Target, an N-acetyltransferase: MDTRTARLSLHPVDELEARRIRDRAPDTDDTWADDYPFDGDLAAIGGFLRATEQNGDQRPFGYYQIRRQSDGLAVGGIGFKGRPDGDVVEVGYGLAPSARGQGYATEALMTVMQIAAAHGVTTIRADTDLDNVASQRTLEKAGFAQVGADSELYYFEARIAR

Starting design, an 86-residue minibinder: MTREEIERRIREIVEELKREYLERYGLFVANMRIHFVSDKTVIVYMWYFMEDGKQSWELRNAFRRELLRRLRKALPGVKFKVFSWR

This is the structural model for those sequences.
Amino acid sequence: MDTRTARLSLHPVDELEARRIRDRAPDTDDTWADDYPFDGDLAAIGGFLRATEQNGDQRPFGYYQIRRQSDGLAVGGIGFKGRPDGDVVEVGYGLAPSARGQGYATEALMTVMQIAAAHGVTTIRADTDLDNVASQRTLEKAGFAQVGADSELYYFEARIAR
Amino acid sequence: MTREEIERRIREIVEELKREYLERYGLFVANMRIHFVSDKTVIVYMWYFMEDGKQSWELRNAFRRELLRRLRKALPGVKFKVFSWR
């Protein structure tokens, strides 16, 4: 079921919807921003579809289409990079360029953190490129702290209080 | 080198490393798309899953680091990023 925020609706896609996203082939029920999906959504959808084929429905730990409530348009995606390992999950997200800079990614991140907590997760992980300042800012605003780095990535964690 | 030659070399390296990680660790890793930002800047879009469907942050990041190291060694004039989802 969809989860609403102040300005967004996070829609957990099913396999048929994921195939339409993969193929850039919306049907009459789809309302997508002109710049959705972008390459990051296609990568996430590919992972979701393969995991669904191998292991069945991944929801609630799948891909959520980010829909803007003001016009109903899909503007991005957020979700999990697999089912929990113990009490830990990893998240990824992205917004179409037209939807960036309005706090939507932070709003979506905080919401999926609550979804994960409802399913027993206590630690959420993310990483981002060293030069991706926007993503670093988004993670910090959502309550993630940097816990490490290597030559390519900063590593972030958020601990969810029970 | 042409873009075609670079792409072919990238695909060879990716397939070799995918086979190693699948066989050793059960990490299924796929290349979805190779994107040339310019003749000398390439983004490799990939996705991952464990065959059992669970998380593997450490293992996916190890794959990414090793892939970048091999790509840079093989193609030192090309700038690489490996991107799966932000």

The site combined a target helix running from Asp39 to Asn55, a glycine-rich pocket between that helix and the neighbouring strands, a loop around Arg83, and a largely acidic surface bearing Glu90, Asp129, Asp150 and Glu152. The binder laid its first two strands against the helix, placed Trp85 in the pocket, met the loop with a loop of its own, and ran its second helix along the charged surface. All structures and binding outcomes described here were computed, and none came from measurement.

## Trial 1: Gln55Glu + Arg64Ile

Under Gln55Glu + Arg64Ile, predicted affinity for the target went down. In the binder's loop, Gln55 had hydrogen-bonded to the backbone of target Lys81, Gly82, Arg83 and Glu90, while Arg64, on the second helix, lay against target Leu153. Glutamate cannot donate hydrogen bonds as glutamine does, and might be repelled by Glu90. However, the variant could not be placed reliably, and neither edit was tested alone.

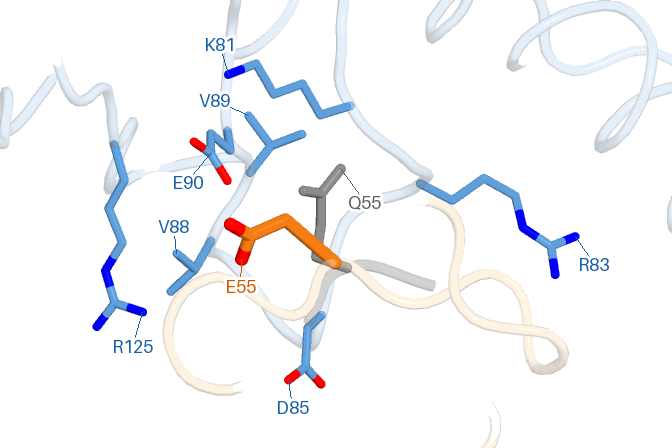
Gln55Glu, with the old side chain in gray, the new one in orange, and target residues including Lys81, Arg83 and Glu90 in blue. Throughout, dashed lines are the polar contacts of just the one model drawn; the text counts only contacts that most of the models share.

## Trial 2: Trp85Phe

Versus the current lead, still the starting design, Trp85Phe was predicted to bind worse. Near the binder's C terminus, Trp85 had occupied the pocket lined by target Gly40, Ala44, Tyr63, Gly92 and Tyr93. The variant gave no dependable pose, but a smaller ring would plausibly fill this space less well.

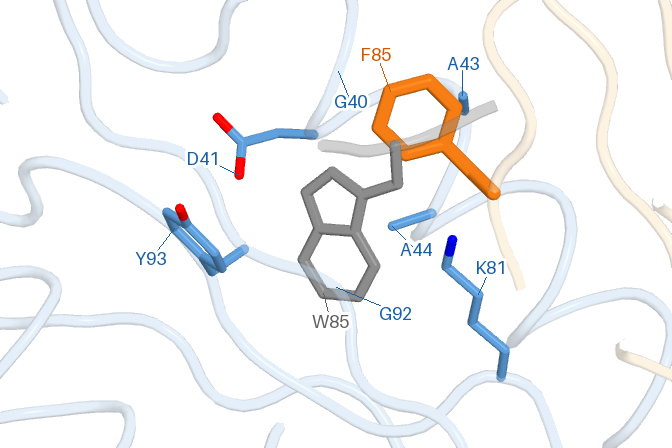
Trp85Phe laid onto the earlier design's pose, among target Gly40, Ala44, Gly92 and Tyr93.

## Trial 3: Glu58Trp

With Glu58Trp, the modelled binder appeared to hold the target far less tightly. Glu58, on the second helix, had formed a salt bridge with target Arg125. Tryptophan removed the charge and added a bulky ring that may not have fitted, although the new complex was too uncertain to show this.

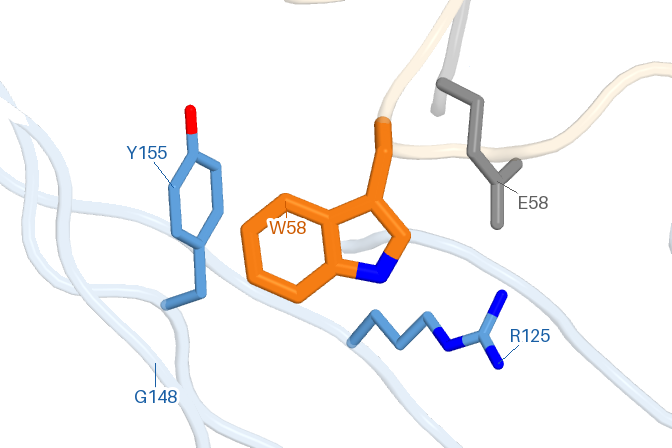
Glu58Trp beside target Arg125, Gly148 and Tyr155.

## Trial 4: Phe83Leu

Under Phe83Leu, computed affinity rose sharply, and the variant became the current lead. On the third strand, phenylalanine had only grazed target Gly40, whereas leucine rested against target Asp129. Binder Ala30 also reached target Arg50, and binder Asn31 hydrogen-bonded to the backbone of target Leu42 and Ala43, though binder Gln55 gave up some contacts. The smaller side chain may have let the whole sheet settle more snugly.

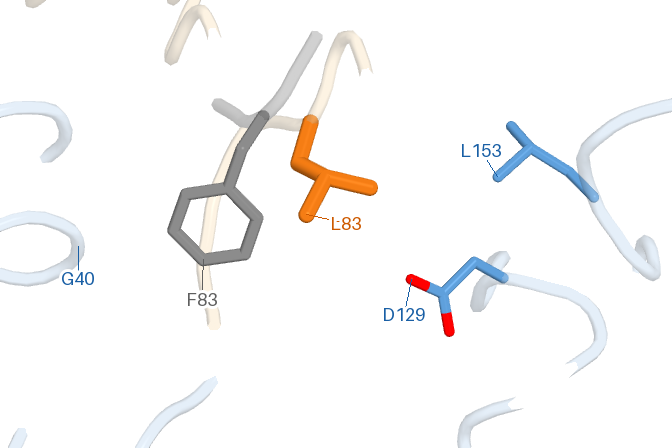
Phe83Leu with target Gly40, Asp129 and Leu153.

## Trial 5: Arg33Tyr

Versus the current lead, Arg33Tyr was expected to bind about equally well, and it was not kept. Arg33, on the first strand, had paired with target Asp39 and touched Leu42 and Ala43, but also lay near the like charge of target Arg24. Tyrosine retained only the Leu42 contact. Relief from repulsion may have offset the lost salt bridge.

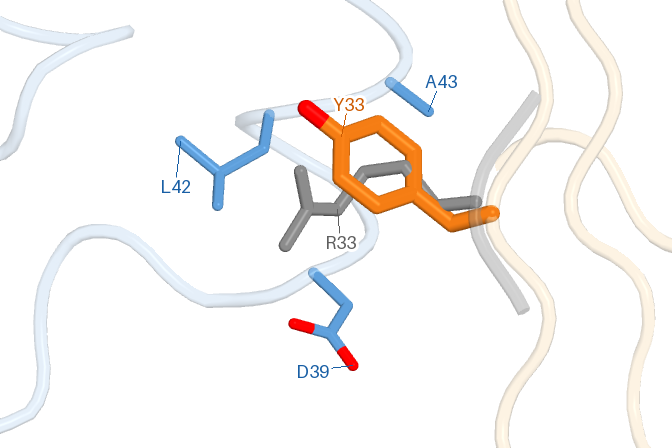
Arg33Tyr beside target Asp39, Leu42 and Ala43.

## Trial 6: Leu68Thr

With Leu68Thr, the binder was predicted to bind about as tightly, so the current lead stood. Leu68, on the second helix, had leaned on target Glu152. Threonine made no lasting contact, while binder Arg65 gained packing against target Asp150. A leucine beside a charged side chain probably contributed little.

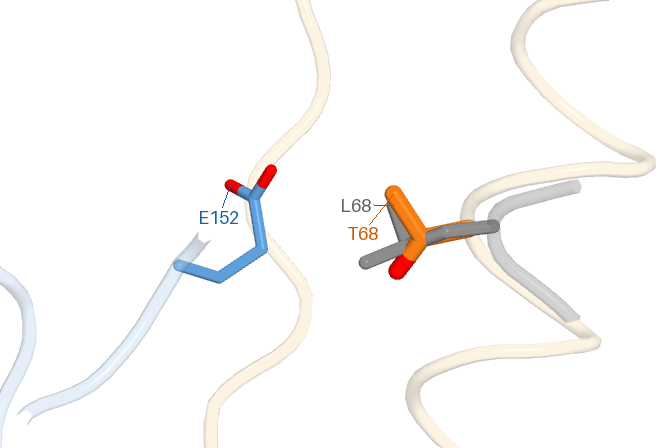
Leu68Thr near target Glu152.

## Trial 7: Phe28Val + Arg86Gln

Under Phe28Val + Arg86Gln, predicted affinity went up, and both edits joined Phe83Leu in the current lead. The terminal Arg86 had formed salt bridges with target Asp129 and Asp131. Gln86 instead lay along target Tyr93 and Gly94, with hydrogen bonds to Tyr93, Leu95 and Asn132. On the first strand, Phe28 had rested on target Arg50, which valine merely brushed.

Binder Trp85 gained contact with target Asp41, while Leu83 eased away from target Asp129. Pairing with the target's backbone is an attractive explanation for the gain, but the two edits were not separated.

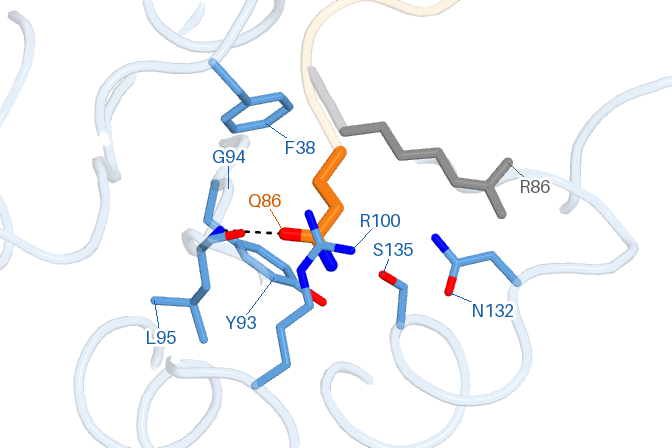
Arg86Gln among target Tyr93, Gly94, Leu95 and Asn132.

## Trial 8: Leu83Asn + Trp85Thr

Versus the current lead, Leu83Asn + Trp85Thr was computed to bind far worse. Leu83 had only skimmed target Asp129, but Trp85 had filled the pocket and hydrogen-bonded to target Asp41. Neither small polar replacement held a steady contact. The emptied pocket was the likely main cause, in keeping with Trp85Phe, though asparagine may also have unsettled the third strand.

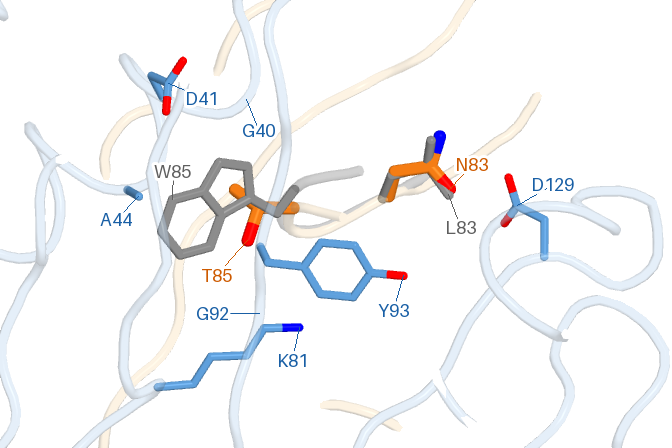
Leu83Asn + Trp85Thr with target Gly40, Asp41, Tyr93 and Asp129.

## Trial 9: Tyr45Val + Phe49Gln

With Tyr45Val + Phe49Gln, the binder appeared in prediction to bind much less tightly. Both second-strand rings had covered the target helix, Tyr45 around Phe38, Asp39 and Gly40, and Phe49 at Arg50 and Ala51. Valine scarcely reached target Ala43, and glutamine kept only Ala51. Broad aromatic faces seem to suit this helix, with its many small residues, although the loss could not be apportioned between the edits.

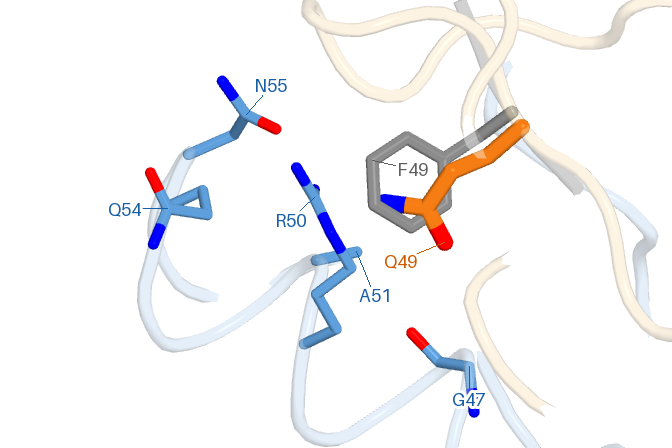
Phe49Gln beside target Arg50, Ala51 and Gln54.

## Trial 10: Glu58Asp + Gln86Val

Under Glu58Asp + Gln86Val, modelled affinity held roughly steady, and neither edit was carried forward. The shorter Asp58 lost the salt bridge to target Arg125. Val86 kept its packing and backbone hydrogen bond with target Tyr93, but lost the bonds to Leu95 and Asn132.

The salt bridge thus looked dispensable, suggesting that Glu58Trp had suffered from bulk or from losing the negative charge altogether. The glutamine side chain at position 86 also seemed inessential.

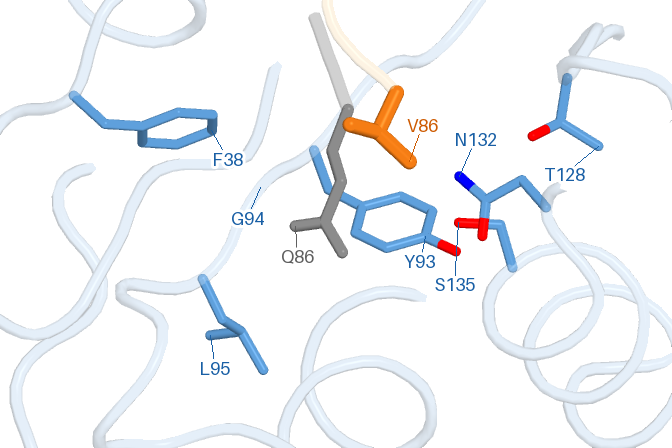
Gln86Val among target Tyr93, Gly94, Leu95 and Asn132.

## Trial 11: Asn31Asp + Arg33Tyr

Versus the current lead, Asn31Asp + Arg33Tyr was predicted to bind about equally well, and the pair was set aside. Lacking an amide donor, Asp31 lost the hydrogen bonds to the backbone of target Leu42 and Ala43, but still touched Gly46. Tyr33 lay against target Asp39, Leu42 and Ala43 without a salt bridge. Packing may have mattered more than particular polar bonds along this part of the first strand.

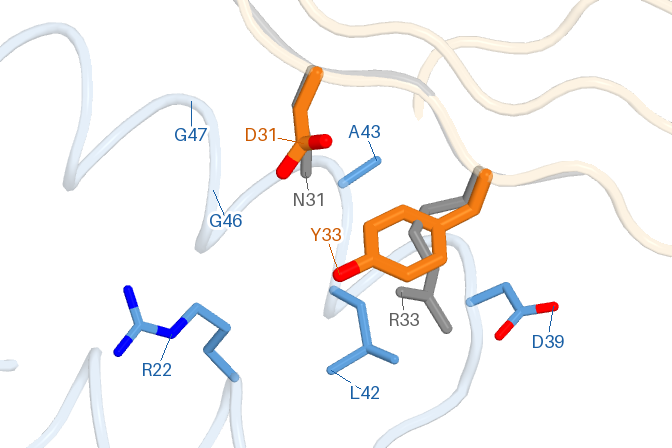
Asn31Asp + Arg33Tyr with target Asp39, Leu42, Ala43 and Gly46.

## Trial 12: Val28Asp + Gly53Gln

With Val28Asp + Gly53Gln, the binder was expected to bind far less tightly. Asp28 gained a salt bridge with target Arg50, which valine had hardly touched. In the binder's loop, however, Gly53 had made backbone hydrogen bonds to target Asn55 and Arg83, and glutamine traded these for contact with Asp85. Binder Glu51 lost its bonds to target Gln54 and Asn55, and binder Phe49 left Arg50. The new charge pair apparently could not pay for a displaced loop.

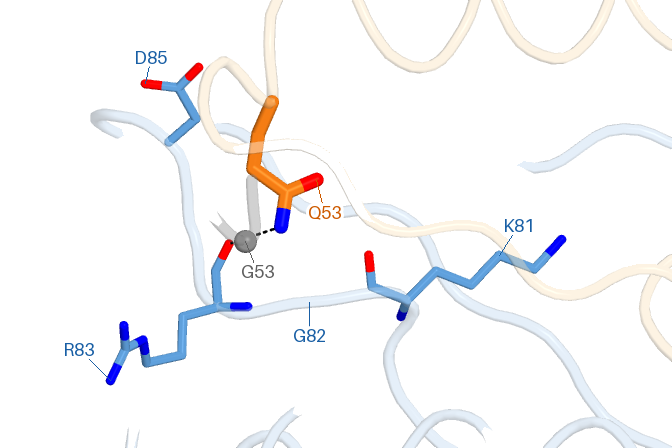
Gly53Gln near target Lys81, Gly82, Arg83 and Asp85, with the old binder laid onto the new pose.

## Trial 13: Val28Thr

Under Val28Thr, computed affinity went down. Valine had lightly touched target Arg50 and Gln54, whereas the similarly shaped but polar threonine made no stable contact. Binder Glu51 lost its bond to target Gln54, and binder Trp57 its contact with target Asp127, though other contacts formed. The position may prefer a nonpolar side chain, but these small shifts did not clearly explain the result.

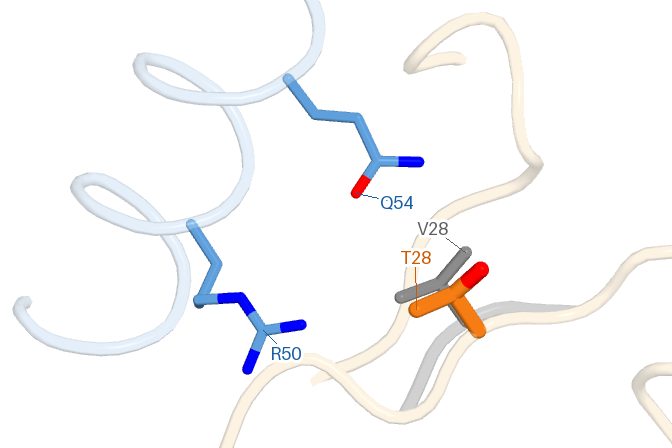
Val28Thr beside target Arg50 and Gln54.

## Trial 14: Asp52Pro + Ser84Thr

Versus the current lead, Asp52Pro + Ser84Thr was modelled as binding far worse. Thr84 preserved serine's hydrogen bond to target Lys81, but Pro52 lost the loop's backbone bond from that position to target Arg83. Binder Glu51 and Phe49 again lost contacts with the target helix. Proline restricts the backbone and has no amide hydrogen, making it the likelier cause, although it was not tested alone.

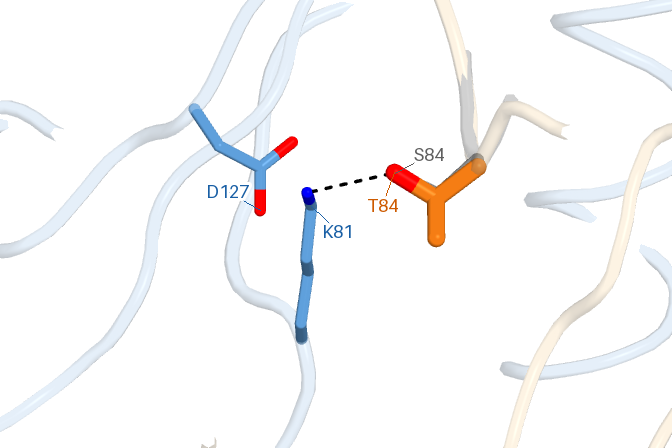
Ser84Thr with target Lys81 and Asp127.

## Trial 15: Gly53Gln

With Gly53Gln alone, the binder was predicted to bind less tightly. Glutamine kept the backbone pairing with target Arg83, but only touched Asn55 where glycine had hydrogen-bonded, and binder Glu51 lost its bonds to target Gln54 and Asn55. The loop probably relied on glycine's small size or flexibility. The fall was milder than in trial 12, suggesting that Val28Asp had added to the damage there.

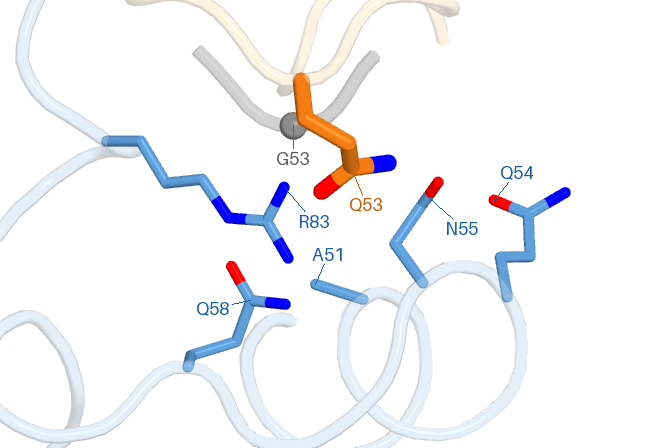
Gly53Gln among target Gln54, Asn55 and Arg83.

## Trial 16: Arg60Tyr

Under Arg60Tyr, predicted affinity fell. Arg60, on the second helix, had formed salt bridges with target Glu90 and Asp127, despite the nearby positive charge of target Lys81. Tyrosine found no steady partner. Binder Tyr48 gained hydrogen bonds to target Lys81 and Glu90, but these apparently did not replace the charge pairing.

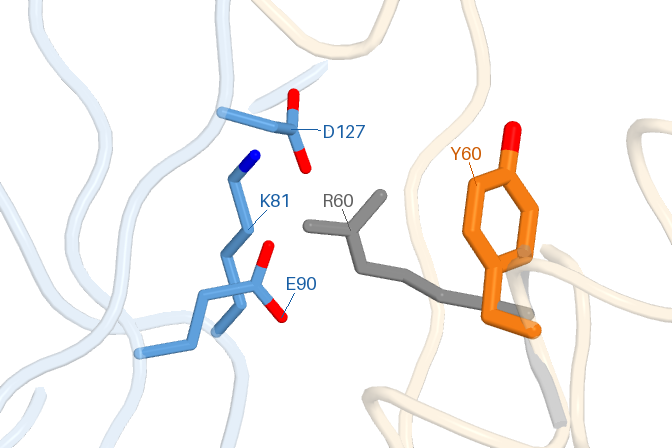
Arg60Tyr beside target Lys81, Glu90 and Asp127.

## The resulting design

The best design overall came from trial 7 and carried Phe28Val + Phe83Leu + Arg86Gln. It was predicted to bind far better than the starting design, with a confidently modelled interface.

Its sequence: MTREEIERRIREIVEELKREYLERYGLVVANMRIHFVSDKTVIVYMWYFMEDGKQSWELRNAFRRELLRRLRKALPGVKFKVLSWQ

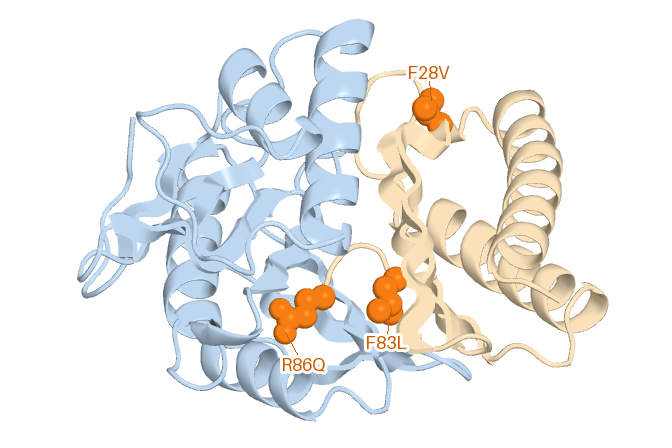
The whole final complex, with the target in pale blue, the binder in pale orange, and side chains that differ from the start as orange spheres.

## What the target wanted

The predictions favored tryptophan at binder position 85 to fill the glycine-rich pocket, and leucine over phenylalanine at 83. Against the target helix they favored the aromatic pair Tyr45 and Phe49, with a nonpolar residue at 28. The binder's loop did best with Asp52, Gly53 and Gln55, which made backbone bonds to target Arg83, and the second helix with arginine at 60, facing target Glu90 and Asp127. Either glutamine or valine served at 86, where the backbone paired with target Tyr93. Position 58 accepted either acidic residue, and 31, 33 and 68 tolerated the replacements tried.

The predictions disfavored a smaller side chain at 85, tryptophan at 58, tyrosine at 60, glutamine at 53 and polar residues at 28. On the weaker evidence of paired edits, they also argued against proline at 52, glutamate at 55, isoleucine at 64, and removal of the rings at 45 and 49.